# Nanobody variants against the PilZ domain of YcgR

This site on the PilZ domain of YcgR, the flagellar brake protein of Pectobacterium carotovorum subsp. carotovorum, poses a mixed chemical problem. Its strands and adjoining loop place hydrophobic side chains among charged ones and exposed backbone groups. A binder has to cover the greasy surfaces while replacing the hydrogen bonds that polar groups give up with water. Every structure and every effect on binding described here is predicted by computation, not measured.

Target sequence: QRRTYFRINTPLWPPLTCRGELPDESVFLFTIKDLSLGGLSLYTDRDTTGLLTEGDIIKSVEMDLADHGFFCVDLQFVGQAMVKVVDNKGEVQLTQRLSFKFPSLNAAQERDLQQVIFE

Starting nanobody (VHH): QVQLVESGGGLVQPGGSLRLSCAASGFTFRKYDMNWVRQPPGKGLEWVSAILAQSGKKYYADSVEGRFTIIRDNDKKMVYLQMTSLKTEDTAVYYCARVHVNYLLDLDGDLEPEGQGTQVTVSS

Computed backbone of the complex, before any changes:
Amino acid sequence: QRRTYFRINTPLWPPLTCRGELPDESVFLFTIKDLSLGGLSLYTDRDTTGLLTEGDIIKSVEMDLADHGFFCVDLQFVGQAMVKVVDNKGEVQLTQRLSFKFPSLNAAQERDLQQVIFE
Amino acid sequence: QVQLVESGGGLVQPGGSLRLSCAASGFTFRKYDMNWVRQPPGKGLEWVSAILAQSGKKYYADSVEGRFTIIRDNDKKMVYLQMTSLKTEDTAVYYCARVHVNYLLDLDGDLEPEGQGTQVTVSS
């Protein structure tokens, strides 16, 4: 998958999150791993295998960037992978990383998000 | 300014040993987990090893486990990679990389080098 945007990692504290509904109507609250003007990726311990297909759009996701702002955006699913992370206890955990792109941002959202990424 | 300066690479025969060094400056060294990554010829970056800032716990890629040892010296702000039993597939430019302890250490993620790296060539 080719990247076309500058991407930043997000800190563990304060946690930055996305809240929304998966296609099975369950509510999710997942942690943002990285962010760009083109999209983001999320971490979760929840098994989401088979719930999303590339190109699916999750509407009206609440993106909470703490002191940097709050955005309501659509996310288009790109793919997922299992990754190894070191947790806060120093243990290696397998977790899911879900990758999304923004199918659209309005001009105000794009401008505000650019300030978050480059400031 | 943040600087990570890698050194100690060279040409070595298979089965040989090398010790790489990474000199760090311009940041609070003890607040960063330190990593080695490498770039084999014509390939992307590959994570090699990590050592945690707080616990000193060490992690290795499967391909190097048992052959490489990561060491950190907080007083000298140095990270080392002791390599033994080197193989031709270990040929790469080696970089150290840092991750602040307030960020998730993703062992399959992309760590961006900040230094020039040091070349290790394992050849007959």

Numbering runs sequentially along each chain, without an antibody scheme. In the starting model, the binder's CDR3 loop supplies most of the interface. Its N102, Y103 and L104 meet the target loop from N9 to W13, while its L105 and L107 pair with the backbone of target V86 and K84. Binder D106 reaches target Y43 and R97, and binder L52, K57 and Y59 gather around target V86 and G90 to V92. Each round makes one substitution in the parent sequence, the best design up to that point.

## Round 1

Changing D to E at position 110 leaves predicted binding about the same. Binder D110 only grazes target R3, and the longer glutamate finds no lasting partner, although binder D108 gains a contact with target K84. The parent sequence keeps D110.

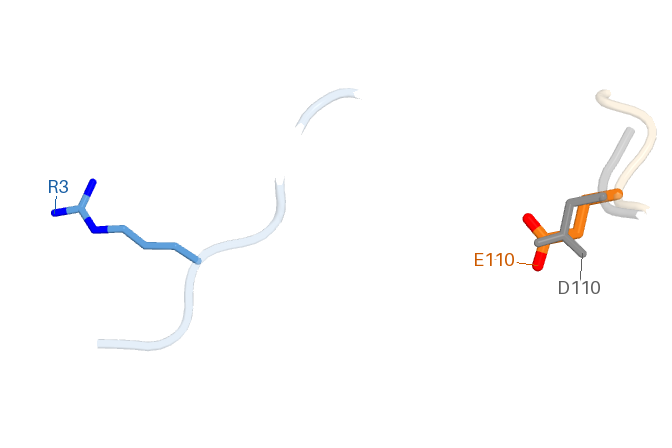
D to E at position 110 beside target R3, with the old side chain in gray, the new one in orange and the target in blue. Throughout, dashed lines are the polar contacts of just the one model drawn; only those that persist from model to model count as bonds in the text.

## Round 2

N to I at position 102 brings a large predicted loss and is dropped. Binder N102 pairs its backbone with that of target L12 and also hydrogen-bonds to the backbone of target W13. With isoleucine, the nanobody cannot be placed reliably. A branched, nonpolar side chain may fit poorly so close to the target's main chain.

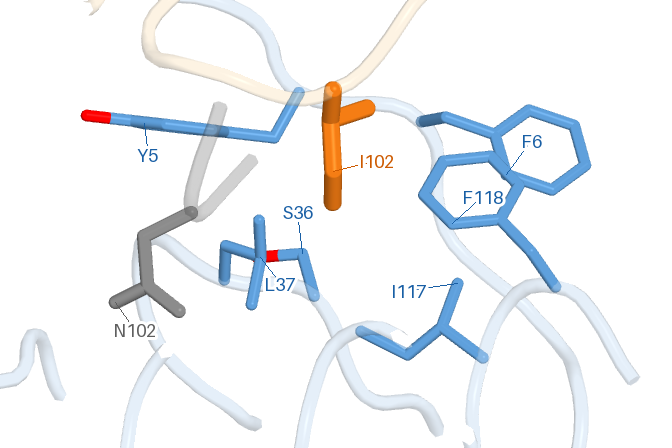
N to I at position 102, with the old binder overlaid on the new pose and target Y5, F6, S36, L37, I117 and F118 drawn.

## Round 3

Substituting L to R at position 104 gives a predicted gain. Both side chains rest against target L12, Y43 and V85, so the contacts alone do not explain the difference. Arginine's long hydrocarbon stem can plausibly stand in for leucine while offering a polar tip to its surroundings. R104 enters the parent sequence.

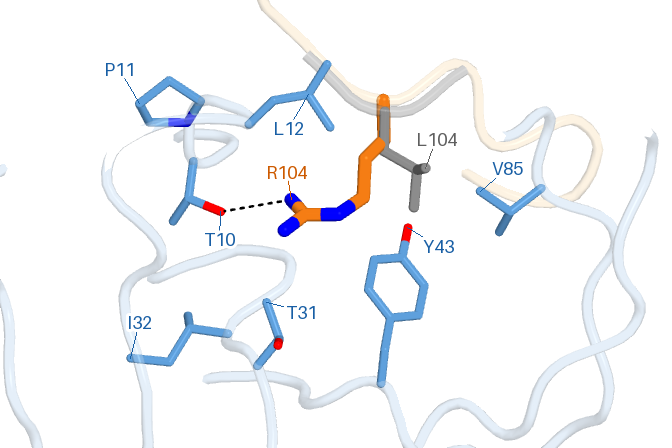
L to R at position 104 among target T10, P11, L12, T31, I32, Y43 and V85.

## Round 4

With V to A at position 101, the result is a predicted loss. Either residue only brushes target L12. Elsewhere, binder D106 loses contact with target V85, while binder K57 settles against target G90 and binder N102 gains a hydrogen bond to the target W13 backbone. These scattered shifts suggest an indirect effect on loop shape, and V101 stays.

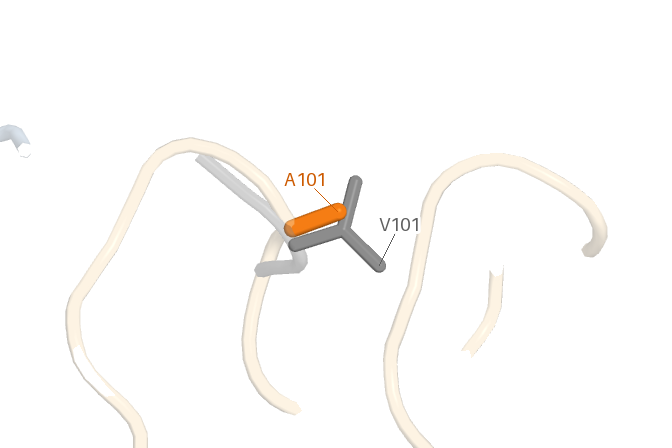
V to A at position 101, with no target residue close enough to draw.

## Round 5

N to I at position 102, now alongside R104, again produces a large predicted loss. In the parent sequence, N102 holds its backbone hydrogen bond with target L12, whereas the variant has no trustworthy bound arrangement. Isoleucine has the same backbone groups, so its side chain probably disfavors the conformation that presents them. N102 is retained.

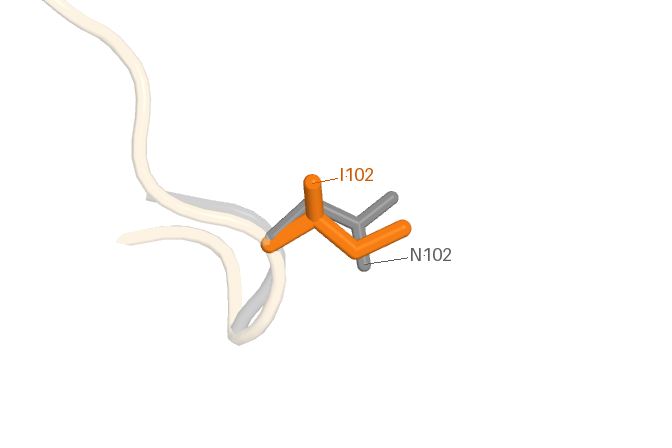
N to I at position 102, with the old binder superposed on the new pose and no target residue within drawing range.

## Round 6

Exchanging L to Y at position 107 causes a large predicted loss. Binder L107 forms a main-chain hydrogen bond with target K84 and lies against K84 and V86. The tyrosine variant's placement is too uncertain to assign contacts. Its long, rigid ring may not fit where the two backbones meet, and leucine remains in the parent sequence.

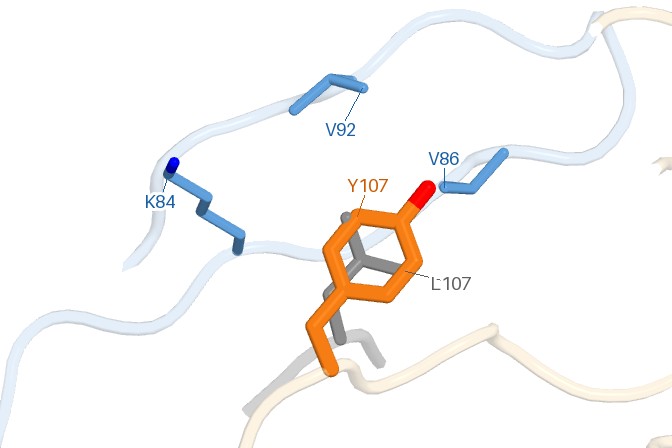
L to Y at position 107 next to target K84, V86 and V92.

## Round 7

D to M at position 106 is a large predicted loss and is not kept. In the parent sequence, D106 hydrogen-bonds to target Y43 and touches target V85. Methionine yields no dependable model of the complex, perhaps because its sulfur is a poor substitute for a carboxylate as a partner for the tyrosine hydroxyl.

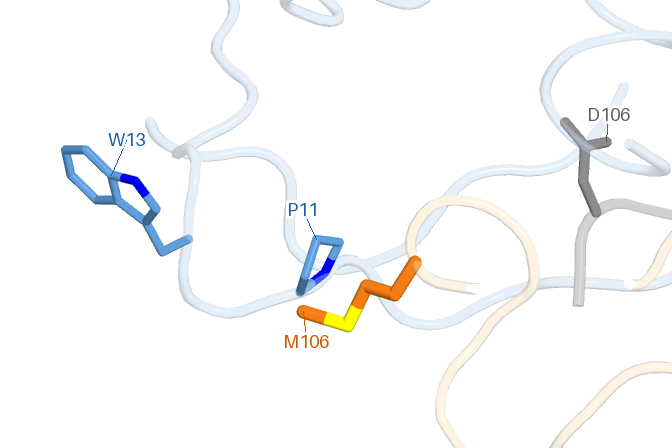
D to M at position 106, with the old binder overlaid on the new pose and target P11 and W13 shown.

## Round 8

For Y to S at position 103, the predicted loss is large. Binder Y103 spreads across target N9, T10 and P11, and with serine the nanobody finds no convincing position. Aromatic rings sit well against proline and flat peptide groups, a surface that serine is probably too small to cover. Y103 stays.

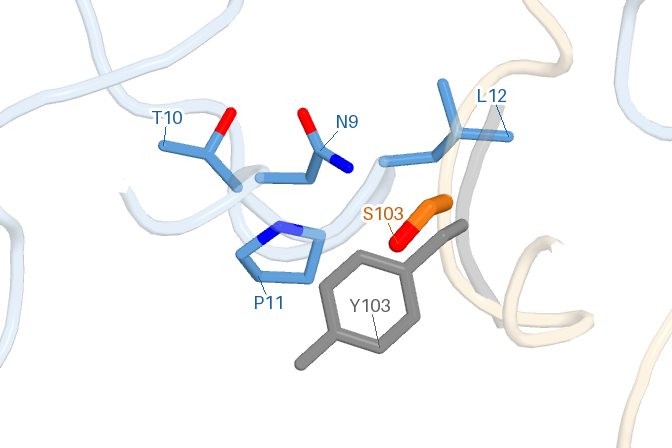
Y to S at position 103 alongside target N9, T10, P11 and L12.

## Round 9

D to E at position 106 yields a predicted gain. Glutamate keeps the hydrogen bond to target Y43, trades contact with V85 for contact with Y43 and V83, and forms a salt bridge with target R97 that D106 lacks in the parent sequence. Binder R104 also gains a hydrogen bond to the target T10 backbone, while binder D108 lets go of target V83 and the K84 backbone.

The extra methylene seems to help the carboxylate reach both polar partners at once. E106 joins R104 in the parent sequence.

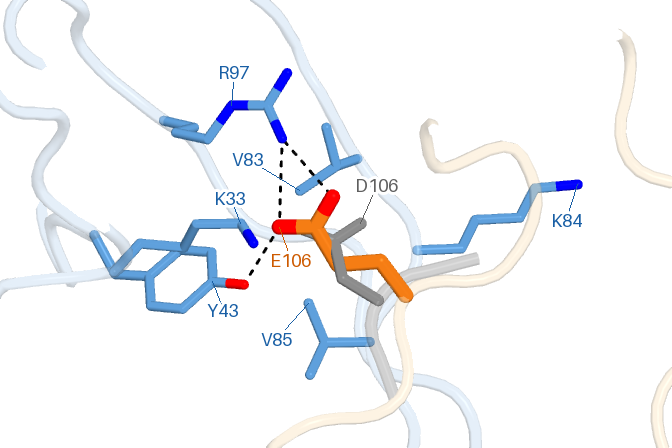
D to E at position 106 amid target K33, Y43, V83, K84, V85 and R97.

## Round 10

Repeating V to A at position 101 makes essentially no predicted difference. As before, both residues have only a glancing contact with target L12. The loss in round 4 therefore appears to depend on context, possibly because E106 anchors the loop better than D106. The parent sequence is unchanged.

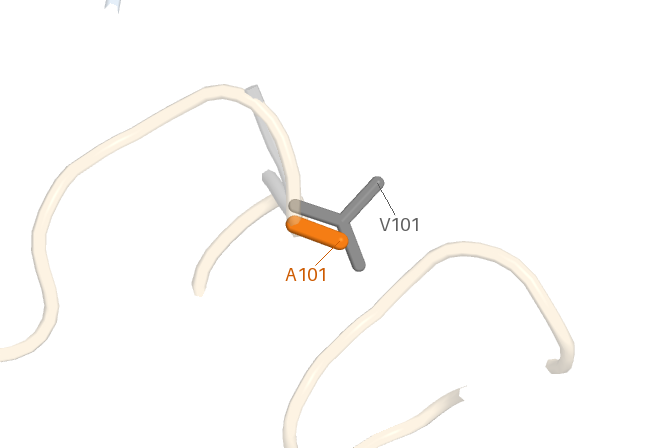
V to A at position 101, with no target residue near enough to appear.

## Round 11

Reverting R to L at position 104 leads to a predicted loss. Binder R104 now hydrogen-bonds to both the backbone and side chain of target T10 while leaning on L12 and Y43. Leucine keeps the latter contacts and adds target V85, but its side chain cannot donate hydrogen bonds. Binder D108 recovers its contacts with target V83 and K84, and binder L107 stops resting against K84.

The polar bonds to T10 are the likeliest advantage of arginine in this background, and R104 is kept.

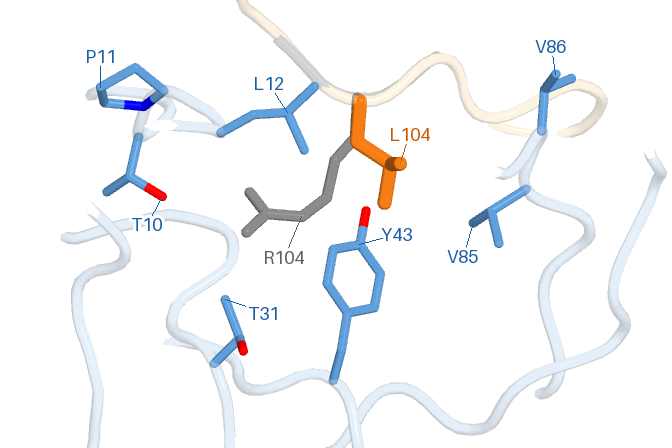
R to L at position 104 with target T10, P11, L12, T31, Y43, V85 and V86.

## Round 12

E to W at position 106 results in a large predicted loss. Binder E106 engages target Y43, V83 and R97, but no credible complex emerges with tryptophan. The indole cannot form a salt bridge and may also be too bulky, so glutamate remains.

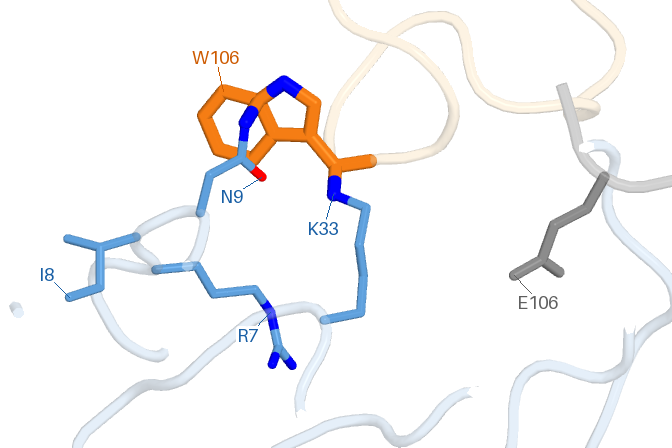
E to W at position 106, with the old binder superposed on the new pose and target R7, I8, N9 and K33 drawn.

## Round 13

Changing E to I at position 106 also gives a large predicted loss. Isoleucine touches target K33 in place of Y43, V83 and R97. Farther away, binder K57 loses its hydrogen bond to target G90, and binder Y59 leaves target V86 and V92. New hydrogen bonds from binder Y103 and D108 to the backbone of target N9 and K84 evidently do not compensate.

Methionine, tryptophan and isoleucine differ in shape but all lack a carboxylate, which suggests that the acidic group is what matters most here. E106 stays.

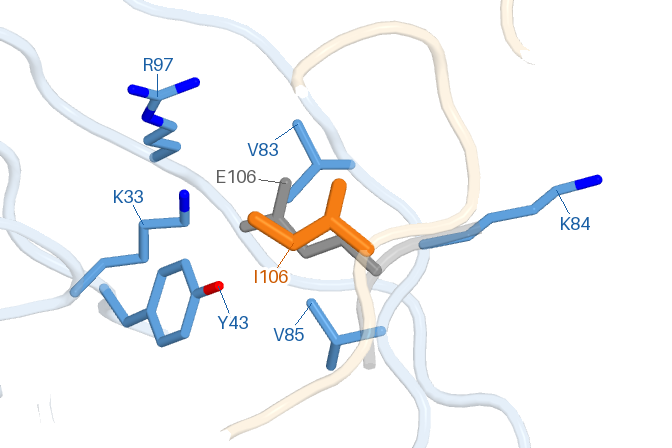
E to I at position 106 near target K33, Y43, V83, K84, V85 and R97.

## Round 14

K to H at position 57 is predicted to be roughly neutral. Both residues hydrogen-bond to the backbone of target G90, and histidine also lies against that glycine. Either donor seems adequate, and the parent sequence retains K57.

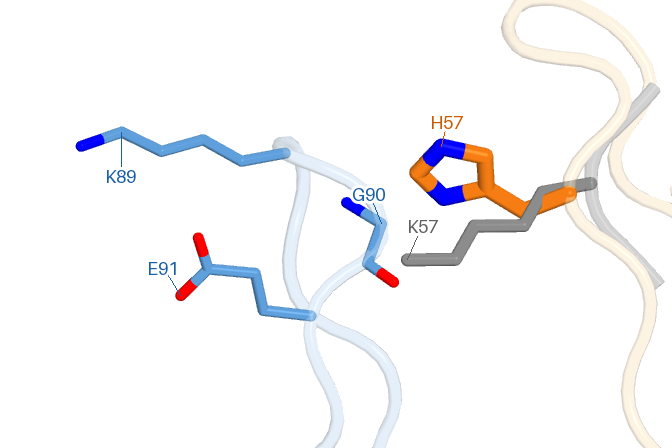
K to H at position 57 beside target K89, G90 and E91.

## Round 15

From D to S at position 33 comes a predicted gain. Neither residue makes a persistent contact with the target, so the contacts offer no explanation. Removing a charge might influence the binder's neighboring loops, but that is conjecture. S33 is carried forward.

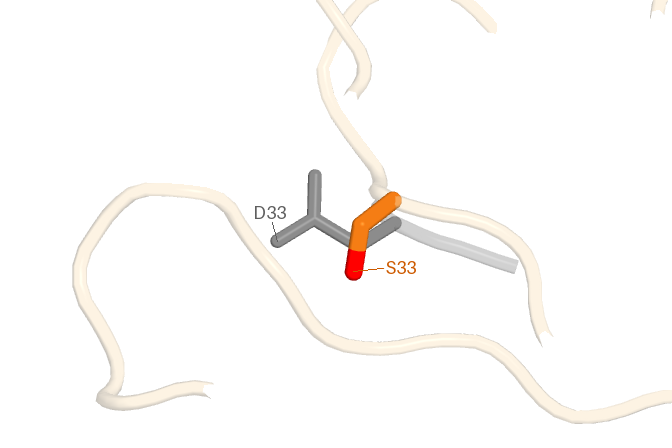
D to S at position 33, with no target residue close enough to show.

## The best design

The top-ranked variant carries S33, R104 and E106. It shows a large predicted gain over the start, although confidence in its modelled interface is only moderate. In this model, binder K57 and D110 also form salt bridges with target E91 and R7, respectively.

Final sequence: QVQLVESGGGLVQPGGSLRLSCAASGFTFRKYSMNWVRQPPGKGLEWVSAILAQSGKKYYADSVEGRFTIIRDNDKKMVYLQMTSLKTEDTAVYYCARVHVNYRLELDGDLEPEGQGTQVTVSS

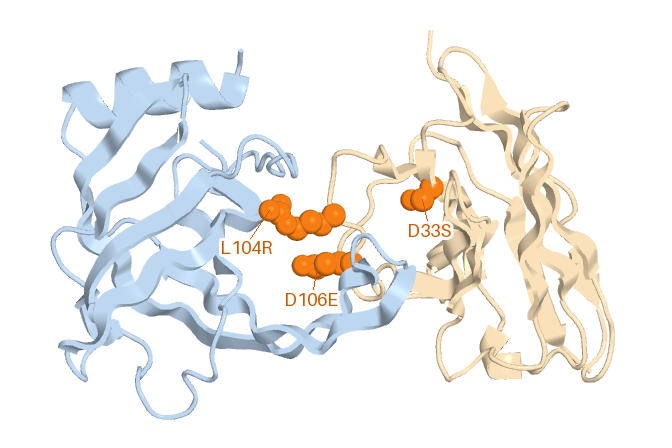
The whole final complex, with the target in pale blue, the binder in pale orange and the side chains that differ from the start as orange spheres.

## What this target wants from a binder

The predictions favor an interface carried by binder positions 102 to 107, which pair with the target backbone at L12, K84 and V86. Within that stretch they prefer a compact, polar asparagine at 102, an aromatic ring at 103 to cover target N9 to P11, and leucine at 107. Arginine at 104 combines nonpolar contact with hydrogen bonds to target T10. Position 106 calls for an acid facing target Y43 and R97, with glutamate ahead of aspartate.

Binder L52, Y59 and L105 cover target V86 in the models, though no round tests them. At the margins, the predictions accept lysine or histidine at 57 and, in the starting background, either acid at 110. They favor serine over aspartate at 33, and valine is the safer choice at 101. The substitutions they most strongly disfavor are isoleucine at 102, serine at 103, tyrosine at 107 and hydrophobic replacements for the acid at 106.